# Shaping a nanobody against a DUF2695 protein

The target is a DUF2695 domain-containing protein from Pseudomonadota.

Target sequence: MKTALGSRVAFMKTEDRNRKNAWKAQQRQEAQSAFPLSNVLLESLFQSVETRVENEGCDHTYRFTSGWLSDHQLASTPVLDWLAEHGGFCDCEVVANARDHWEQNK

Starting nanobody sequence: QVQLVESGGGLVQPGGSLRLSCAASGFTFSDYVMNWYRQVPGQGLEWVTSILPSGLTRYADSVKGRFTVSRDNPKSTVSLQMNSLKPEDTGVYYCMAFHSSNGDDRHWGQGTQVTVSS

Structure prediction before any mutation:
């Protein structure tokens, strides 16, 4: 009976897909739990830094990132460490690398 | 009176090693990202490496695997171990301190010459 055999194969494929999806959801949730700021604040940070880099260029420091943090009266260490852990060691890398990590997991 | 004083530069043959040091005074060292830049003849100022107050590091691709940056917060020093030196590493190496929460607060040293030549 095709139906009985096909149901076993379909069940096995569905269970494998469910395990993969659960693993991806766990990875995303773990990434989100490490975000140093809310998604609203992180979007504001990335947009502000991107605009400044586009208009004024990157001097390969955190010039615009640290300025944004100071303007919002936010502690710099946890944010800069998180940015650096995801490839953002200067304003252009913040926009290019750390933002991509955030976009994939927000 | 903020000061950053680089030392340890010199003449070395290709394949050799040098260790640069940067002694800082006049500010709270542990609040600053420490950086090494170099001025290579015929090129602009080039970022080499950064080390955050926490000790996290990043390297330019051209030096990755050959250079190691470190910091000693109690002694207010940052060091750059340069191994497997090449002629293209020749230049003036500058230490730069950048305040982690104030984008306008940065300080430069006067530089130390590194010459890699036969």
């Amino acid at each position: 009976m095709k139906t009985a055999l096909g149901s076993r194969v379909a069940f096995m494929k569905t269970e494998d897909r469910n395990r993969k999806n659960a693993w991806k959801a766990q990875q995303r949730q773990e990434a989100q739990s490490a975000f140093p700021l809310s998604n609203v604040l992180l979007e504001s940070l990335f947009q502000s830094v991107e605009t400044r880099v586009e208009n004024e260029g990157c001097d390969h420091t955190y010039r615009f990132t640290s300025g944004w943090l100071s303007d919002h009266q936010l502690a710099s260490t946890p944010v800069l460490d998180w940015l650096a852990e995801h490839g953002g060691f200067c304003d252009c890398e913040v926009v290019a690398n750390a933002r991509d990590h955030w976009e994939q997991n927000k | 009176q903020v000061q950053l004083v680089e030392s340890g530069g010199g003449l070395v043959q290709p394949g050799g090693s040098l260790r640069l040091s940067c002694a800082a005074s006049g500010f709270t060292f542990s609040d600053y990202v420490m950086n090494w830049y170099r001025q290579v003849p015929g090129q602009g100022l080039e970022w080499v490496t950064s080390i955050l107050p926490s000790g996290l590091t990043r390297y330019a691709d051209s030096v990755k695997g050959r250079f190691t940056v470190s910091r000693d917060n109690p002694k207010s020093t940052v060091s750059l171990q340069m191994n497997s030196l090449k002629p293209e590493d020749t230049g003036v190496y500058y230490c730069m301190a950048f305040h982690s929460s104030n984008g306008d607060d940065r300080h430069w040293g006067q530089g130390t010459q590194v010459t890699v030549s036969s």

Numbering is sequential along each chain and follows no antibody scheme. The target site combines helix residues, including R63, S66, S76, L80, D81 and E93, with loop residues such as D59, T61, Y62 and F89. The binder approaches it with three loops, CDR1, CDR2 and CDR3.

Each trial mutates the template, meaning the best design so far. All structures, and all gains, losses and neutral effects, are computational estimates rather than measurements.

## 1. G103W

Is G103W favourable or unfavourable for binding?

Prediction: Strongly unfavourable.

In the template, the backbone of CDR3 residue G103 hydrogen-bonds to target S66. The variant has no reliably modelled binding position. Glycine allows tight turns and close approach, so a bulky tryptophan may distort the loop or crowd the target.

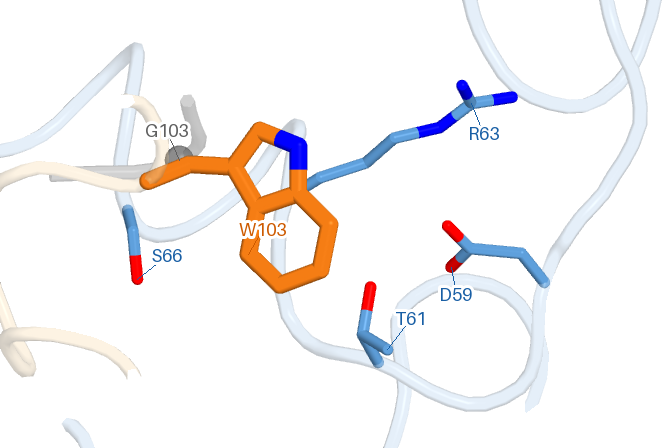
G103W near target D59, T61, R63 and S66, with the old residue gray, the new one orange and the target's residues blue. Throughout, dashed lines are the polar contacts of just the one model drawn; the text goes by what most predictions agree on, which may be fewer bonds.

## 2. V33I+R58Y

Suppose V33I+R58Y is introduced. What happens to binding?

Prediction: It probably weakens a great deal.

V33 in CDR1 rests against target Y62, while R58 in CDR2 lies against target F89 and forms a salt bridge with E93. The variant cannot be placed with confidence. Tyrosine cannot replace arginine's charge, a plausible cause, but this trial does not separate the two mutations.

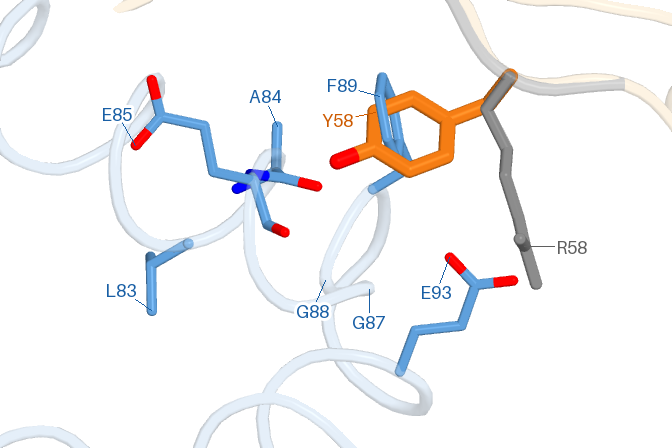
R58Y laid onto the template's pose, near target A84, F89 and E93.

## 3. T57A

Is the T57A variant a stronger binder than the template?

Prediction: No, about equivalent.

Threonine and alanine at this CDR2 position both just graze target F89, so threonine's hydroxyl and methyl groups seem to contribute little. The template keeps T57.

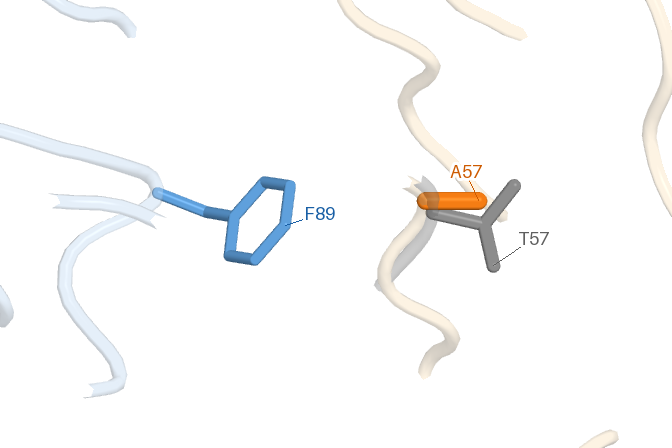
T57A beside target F89.

## 4. R58K+R106L

In brief, what is the expected effect of R58K+R106L?

Prediction: Greatly diminished binding.

Binder R58 pairs with target E93, and R106 in CDR3 pairs with target D59, though it also sits near the like-charged target R63. No dependable complex emerges for the variant. Lysine keeps a positive charge and leucine does not, which casts suspicion on R106L without isolating it.

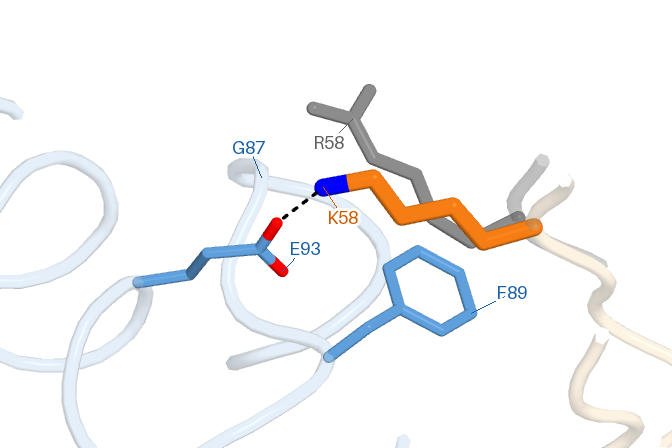
R58K with target G87, F89 and E93.

## 5. S100T

If you try S100T, what outcome do you anticipate?

Prediction: An improvement.

S100 in CDR3 hydrogen-bonds to target S76. Threonine keeps that bond and also contacts target L80. Its extra methyl group probably suits a spot where polar and hydrophobic helix residues lie side by side. S100T joins the template.

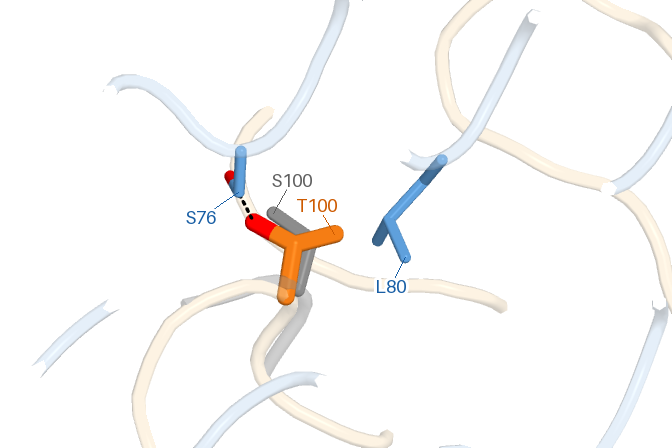
S100T with target S76 and L80.

## 6. F98G+R106Y

Does F98G+R106Y favour or disfavour binding?

Prediction: It strongly disfavours binding.

F98 in CDR3 lies against target T61, Y62 and R63, and binder R106 forms a salt bridge with target D59. The variant's placement is uncertain. Glycine removes the ring and tyrosine removes the charge, so either loss, or both, could be responsible.

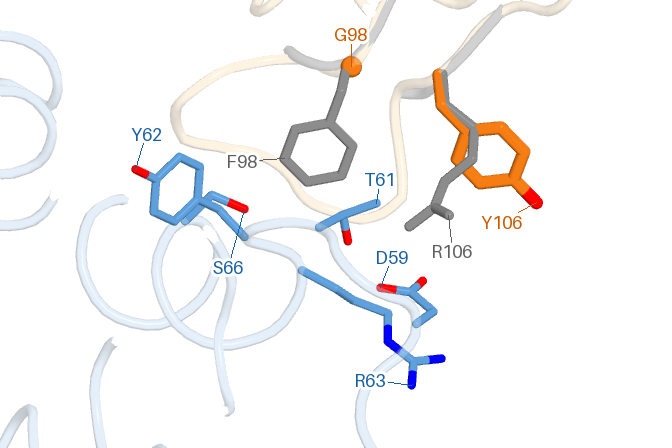
F98G+R106Y laid onto the template's pose, with target D59, T61, Y62 and R63.

## 7. V33I

Suppose V33I is introduced alone. How does binding respond?

Prediction: Probably with little change.

Valine and isoleucine both sit against target Y62. They are similarly branched and hydrophobic, and the extra carbon brings no evident benefit, so the template keeps V33. This also points toward R58Y as the likelier problem in trial 2.

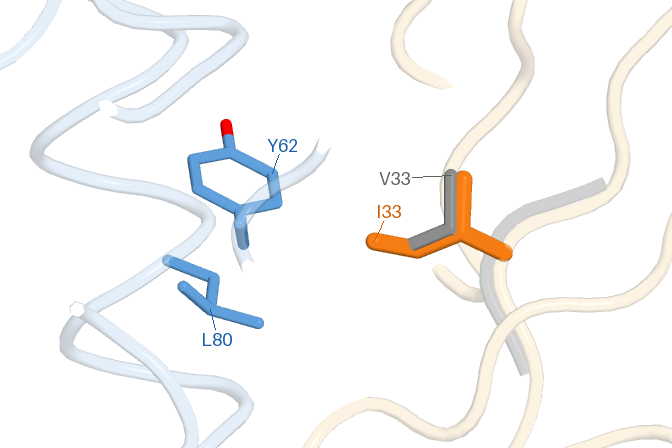
V33I with target Y62 and L80.

## 8. L52Y

Does the L52Y variant bind more strongly than the template?

Prediction: No, far more weakly.

L52 in CDR2 nestles against target L80 and F89, a hydrophobic pair well suited to leucine. With tyrosine, no trustworthy binding arrangement appears. Its larger, rigid ring may not fit, or its hydroxyl may be buried without a partner.

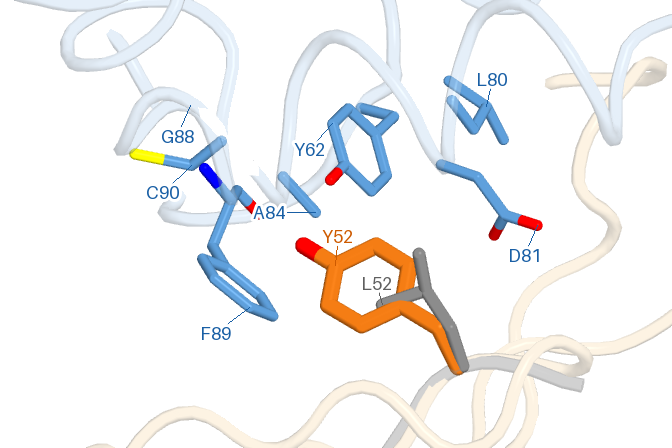
L52Y laid onto the template's pose, near target Y62, L80 and F89.

## 9. V33I+F98Y

What effect on binding should we expect from V33I+F98Y?

Prediction: Enhanced binding.

Binder I33 touches target Y62 as valine does. Binder Y98 keeps the ring's contacts with target T61 and Y62, gives up the one with R63, and adds a hydrogen bond to the Y62 backbone. Since V33I alone looks neutral on this template, the new hydroxyl is the likely source of the gain, although the mutations may cooperate. Both are carried forward.

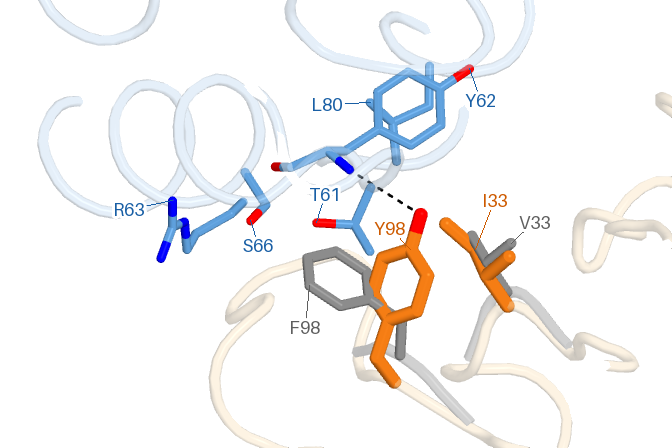
V33I+F98Y with target T61, Y62, R63 and L80.

## 10. S101L

What would you anticipate on trying S101L?

Prediction: An improvement in binding.

S101 in CDR3 hydrogen-bonds to target S76. Leucine instead settles against target L69, S70 and S76, while binder T100 switches from a backbone to a side-chain hydrogen bond with S76. Covering this partly hydrophobic patch seems worth more than serine's bond. The template takes on S101L.

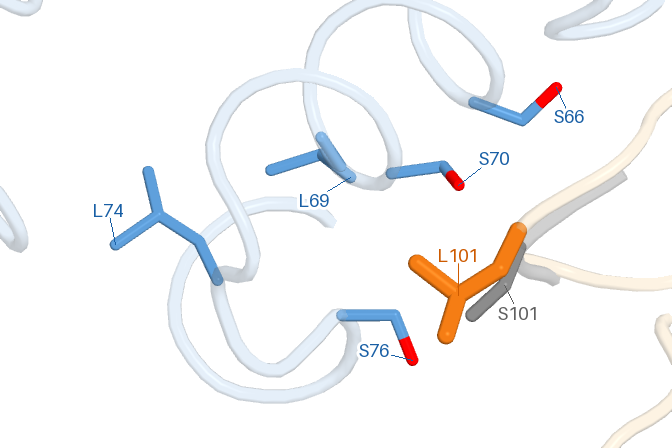
S101L with target L69, S70, L74 and S76.

## 11. R58K+L101I

Is R58K+L101I a favourable or an unfavourable change?

Prediction: Unfavourable.

Binder K58 preserves arginine's contact with target F89 and its salt bridge with E93. Binder I101, however, only brushes target S66, L69, S70 and S76. Losing leucine's close fit is the more visible explanation, but this pair alone cannot assign the cause.

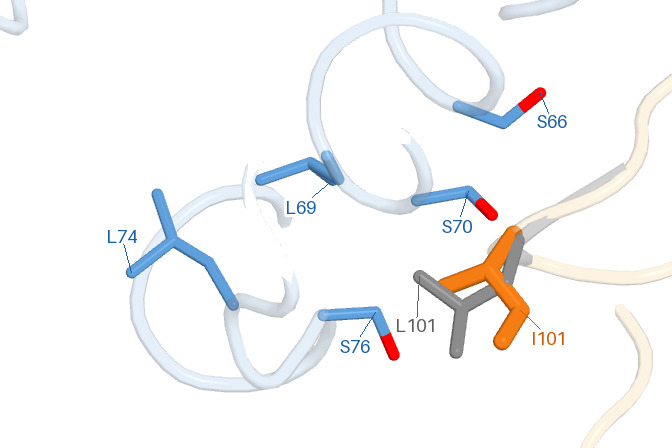
L101I with target S66, L69, S70 and S76.

## 12. I33F

Suppose the binder receives I33F. What happens to its binding?

Prediction: It probably weakens sharply.

Phenylalanine keeps isoleucine's contact with target Y62 and also reaches L80. In CDR3, however, the backbone hydrogen bond to target S66 passes from G103 to T100, and D104 stops resting against target R63. The larger ring may displace that loop, costing more than its added contact returns.

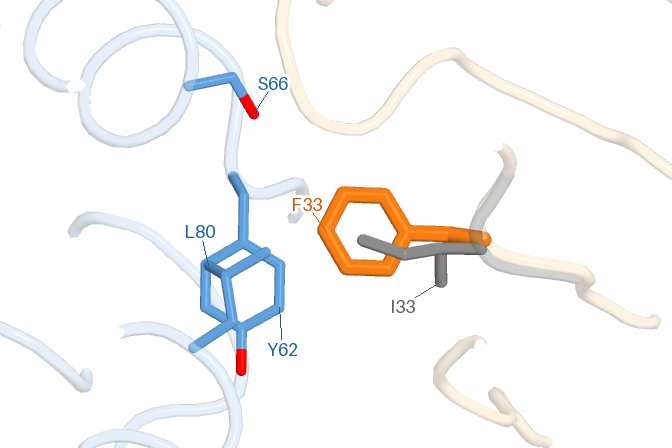
I33F with target Y62, S66 and L80.

## 13. L101I

Is the variant with only L101I a stronger binder than the template?

Prediction: No, much weaker.

Leucine's close packing gives way to glancing contacts with target S66, G67, S70 and S76, and binder D104 loses its packing against target R63. Isoleucine branches nearer the backbone, which may keep it from filling the same space. L101I is thus enough to explain the decline in trial 11, though the contacts do not clearly show why that pair suffers less.

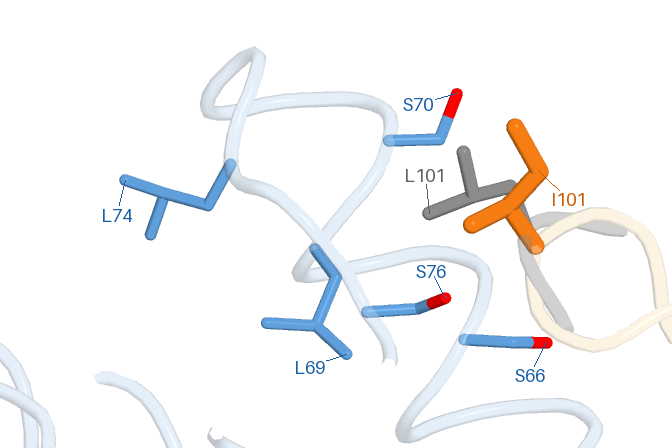
L101I near target S66, S70, L74 and S76.

## 14. T100L+L101Q

How is T100L+L101Q expected to affect binding?

Prediction: It should diminish binding greatly.

Binder L100 still touches target L80 but, lacking a hydroxyl, bonds to S76 through its backbone. Binder Q101 retains only target S76 of leucine's three partners, and binder D104 loses its salt bridge with target R63. Polar glutamine may suit the L69 patch poorly, although either mutation could contribute.

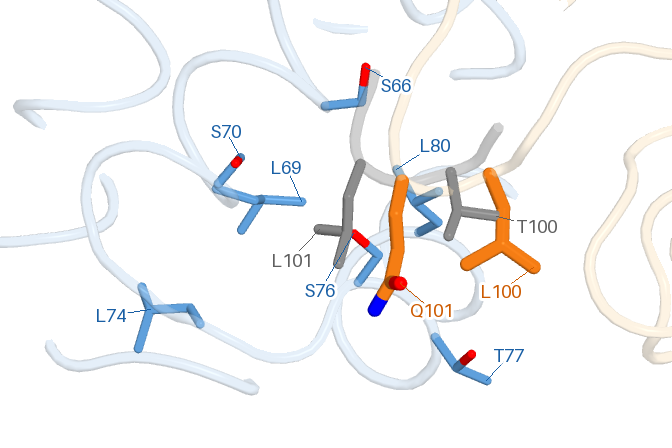
T100L+L101Q with target L69, S70, S76 and L80.

## 15. L101Y

If you try L101Y, what result do you foresee?

Prediction: A decline.

Tyrosine keeps leucine's contacts with target L69, S70 and S76, adds L74 and A75, and hydrogen-bonds to the L74 backbone. These contacts do not explain the decline, a reminder that touching more residues need not improve a design.

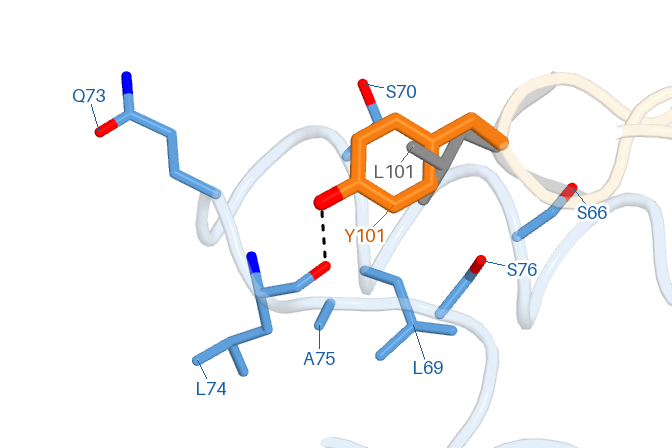
L101Y with target L69, S70, L74, A75 and S76.

## 16. Y98D

Would you call Y98D favourable or unfavourable for binding?

Prediction: Unfavourable.

Aspartate scarcely reaches target T61 and Y62, and tyrosine's hydrogen bond to the Y62 backbone disappears. Binder D104 also loses both its packing and its salt bridge with target R63. A short, charged side chain apparently cannot stand in for the ring.

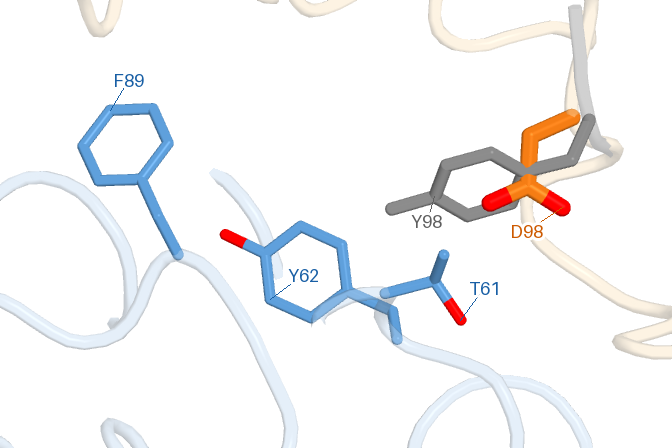
Y98D with target T61, Y62 and F89.

## 17. Y98R

Suppose Y98R is introduced. What becomes of binding?

Prediction: It probably becomes much weaker.

Tyrosine lies against target T61 and Y62, whereas the arginine variant is too uncertainly placed for its contacts to be read. A long, flexible side chain may replace the ring poorly, and its positive charge may be repelled by target R63.

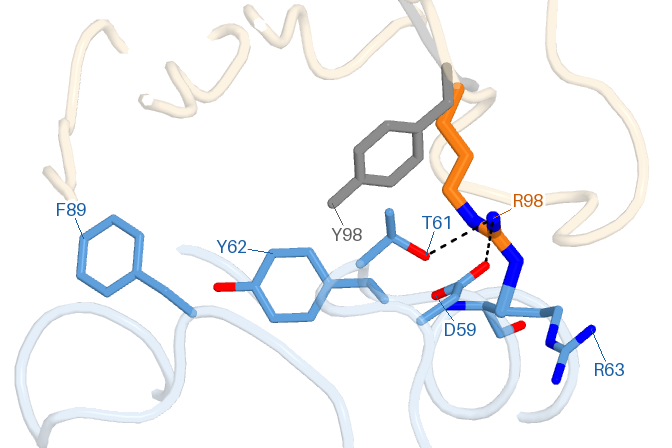
Y98R with target D59, T61, Y62 and R63.

## 18. T57I

Does T57I make a stronger binder than the template?

Prediction: No, a roughly equivalent one.

Isoleucine, like threonine and alanine, makes only marginal contact with target F89. This side chain appears too peripheral for these changes to matter, and T57 stays.

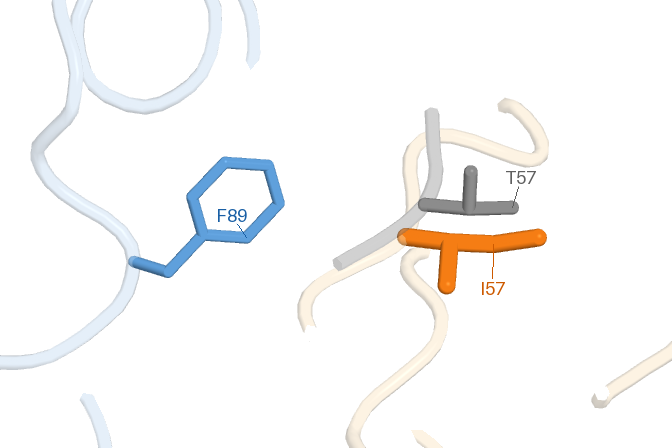
T57I beside target F89.

## The resulting design

The best design overall comes from trial 10 and carries V33I+F98Y+S100T+S101L. It is predicted to bind far better than the starting nanobody, and its interface is modelled with confidence.

Final sequence: QVQLVESGGGLVQPGGSLRLSCAASGFTFSDYIMNWYRQVPGQGLEWVTSILPSGLTRYADSVKGRFTVSRDNPKSTVSLQMNSLKPEDTGVYYCMAYHTLNGDDRHWGQGTQVTVSS

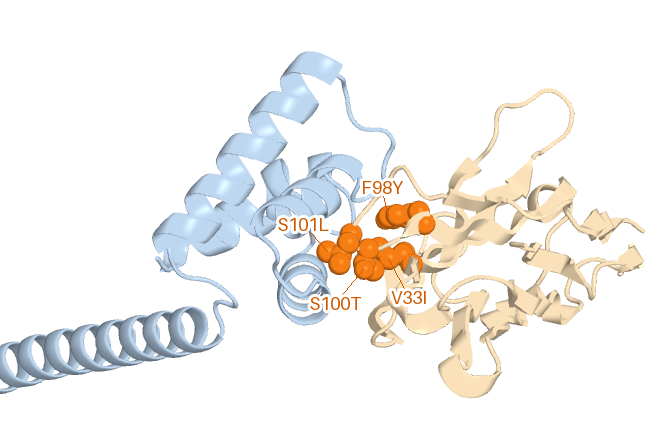
The whole final complex, with the target pale blue, the binder pale orange and the side chains that differ from the start as orange spheres.

## What this target wants from a binder

The predictions favour a closely fitted CDR3. At position 98 they prefer tyrosine, whose ring covers target T61 and Y62 while its hydroxyl reaches the Y62 backbone. At 100, threonine serves both target S76 and L80. At 101, leucine fits against target L69, S70 and S76 and fares better than serine, isoleucine or tyrosine.

Around these, they favour moderate aliphatic side chains: valine or isoleucine at 33 against target Y62, and leucine at 52 against target L80 and F89. They also support keeping G103 beside target S66 and preserving the salt bridges from binder R58, D104 and R106 to target E93, R63 and D59, respectively, although no trial isolates those charges. Binder S54 and L56 contact target D81 but are untested, and position 57 tolerates both replacements tried.

The changes to avoid, on these predictions, are bulky rings at 33, 52 and 103, charged side chains at 98, and even the seemingly mild exchange of leucine for isoleucine at 101.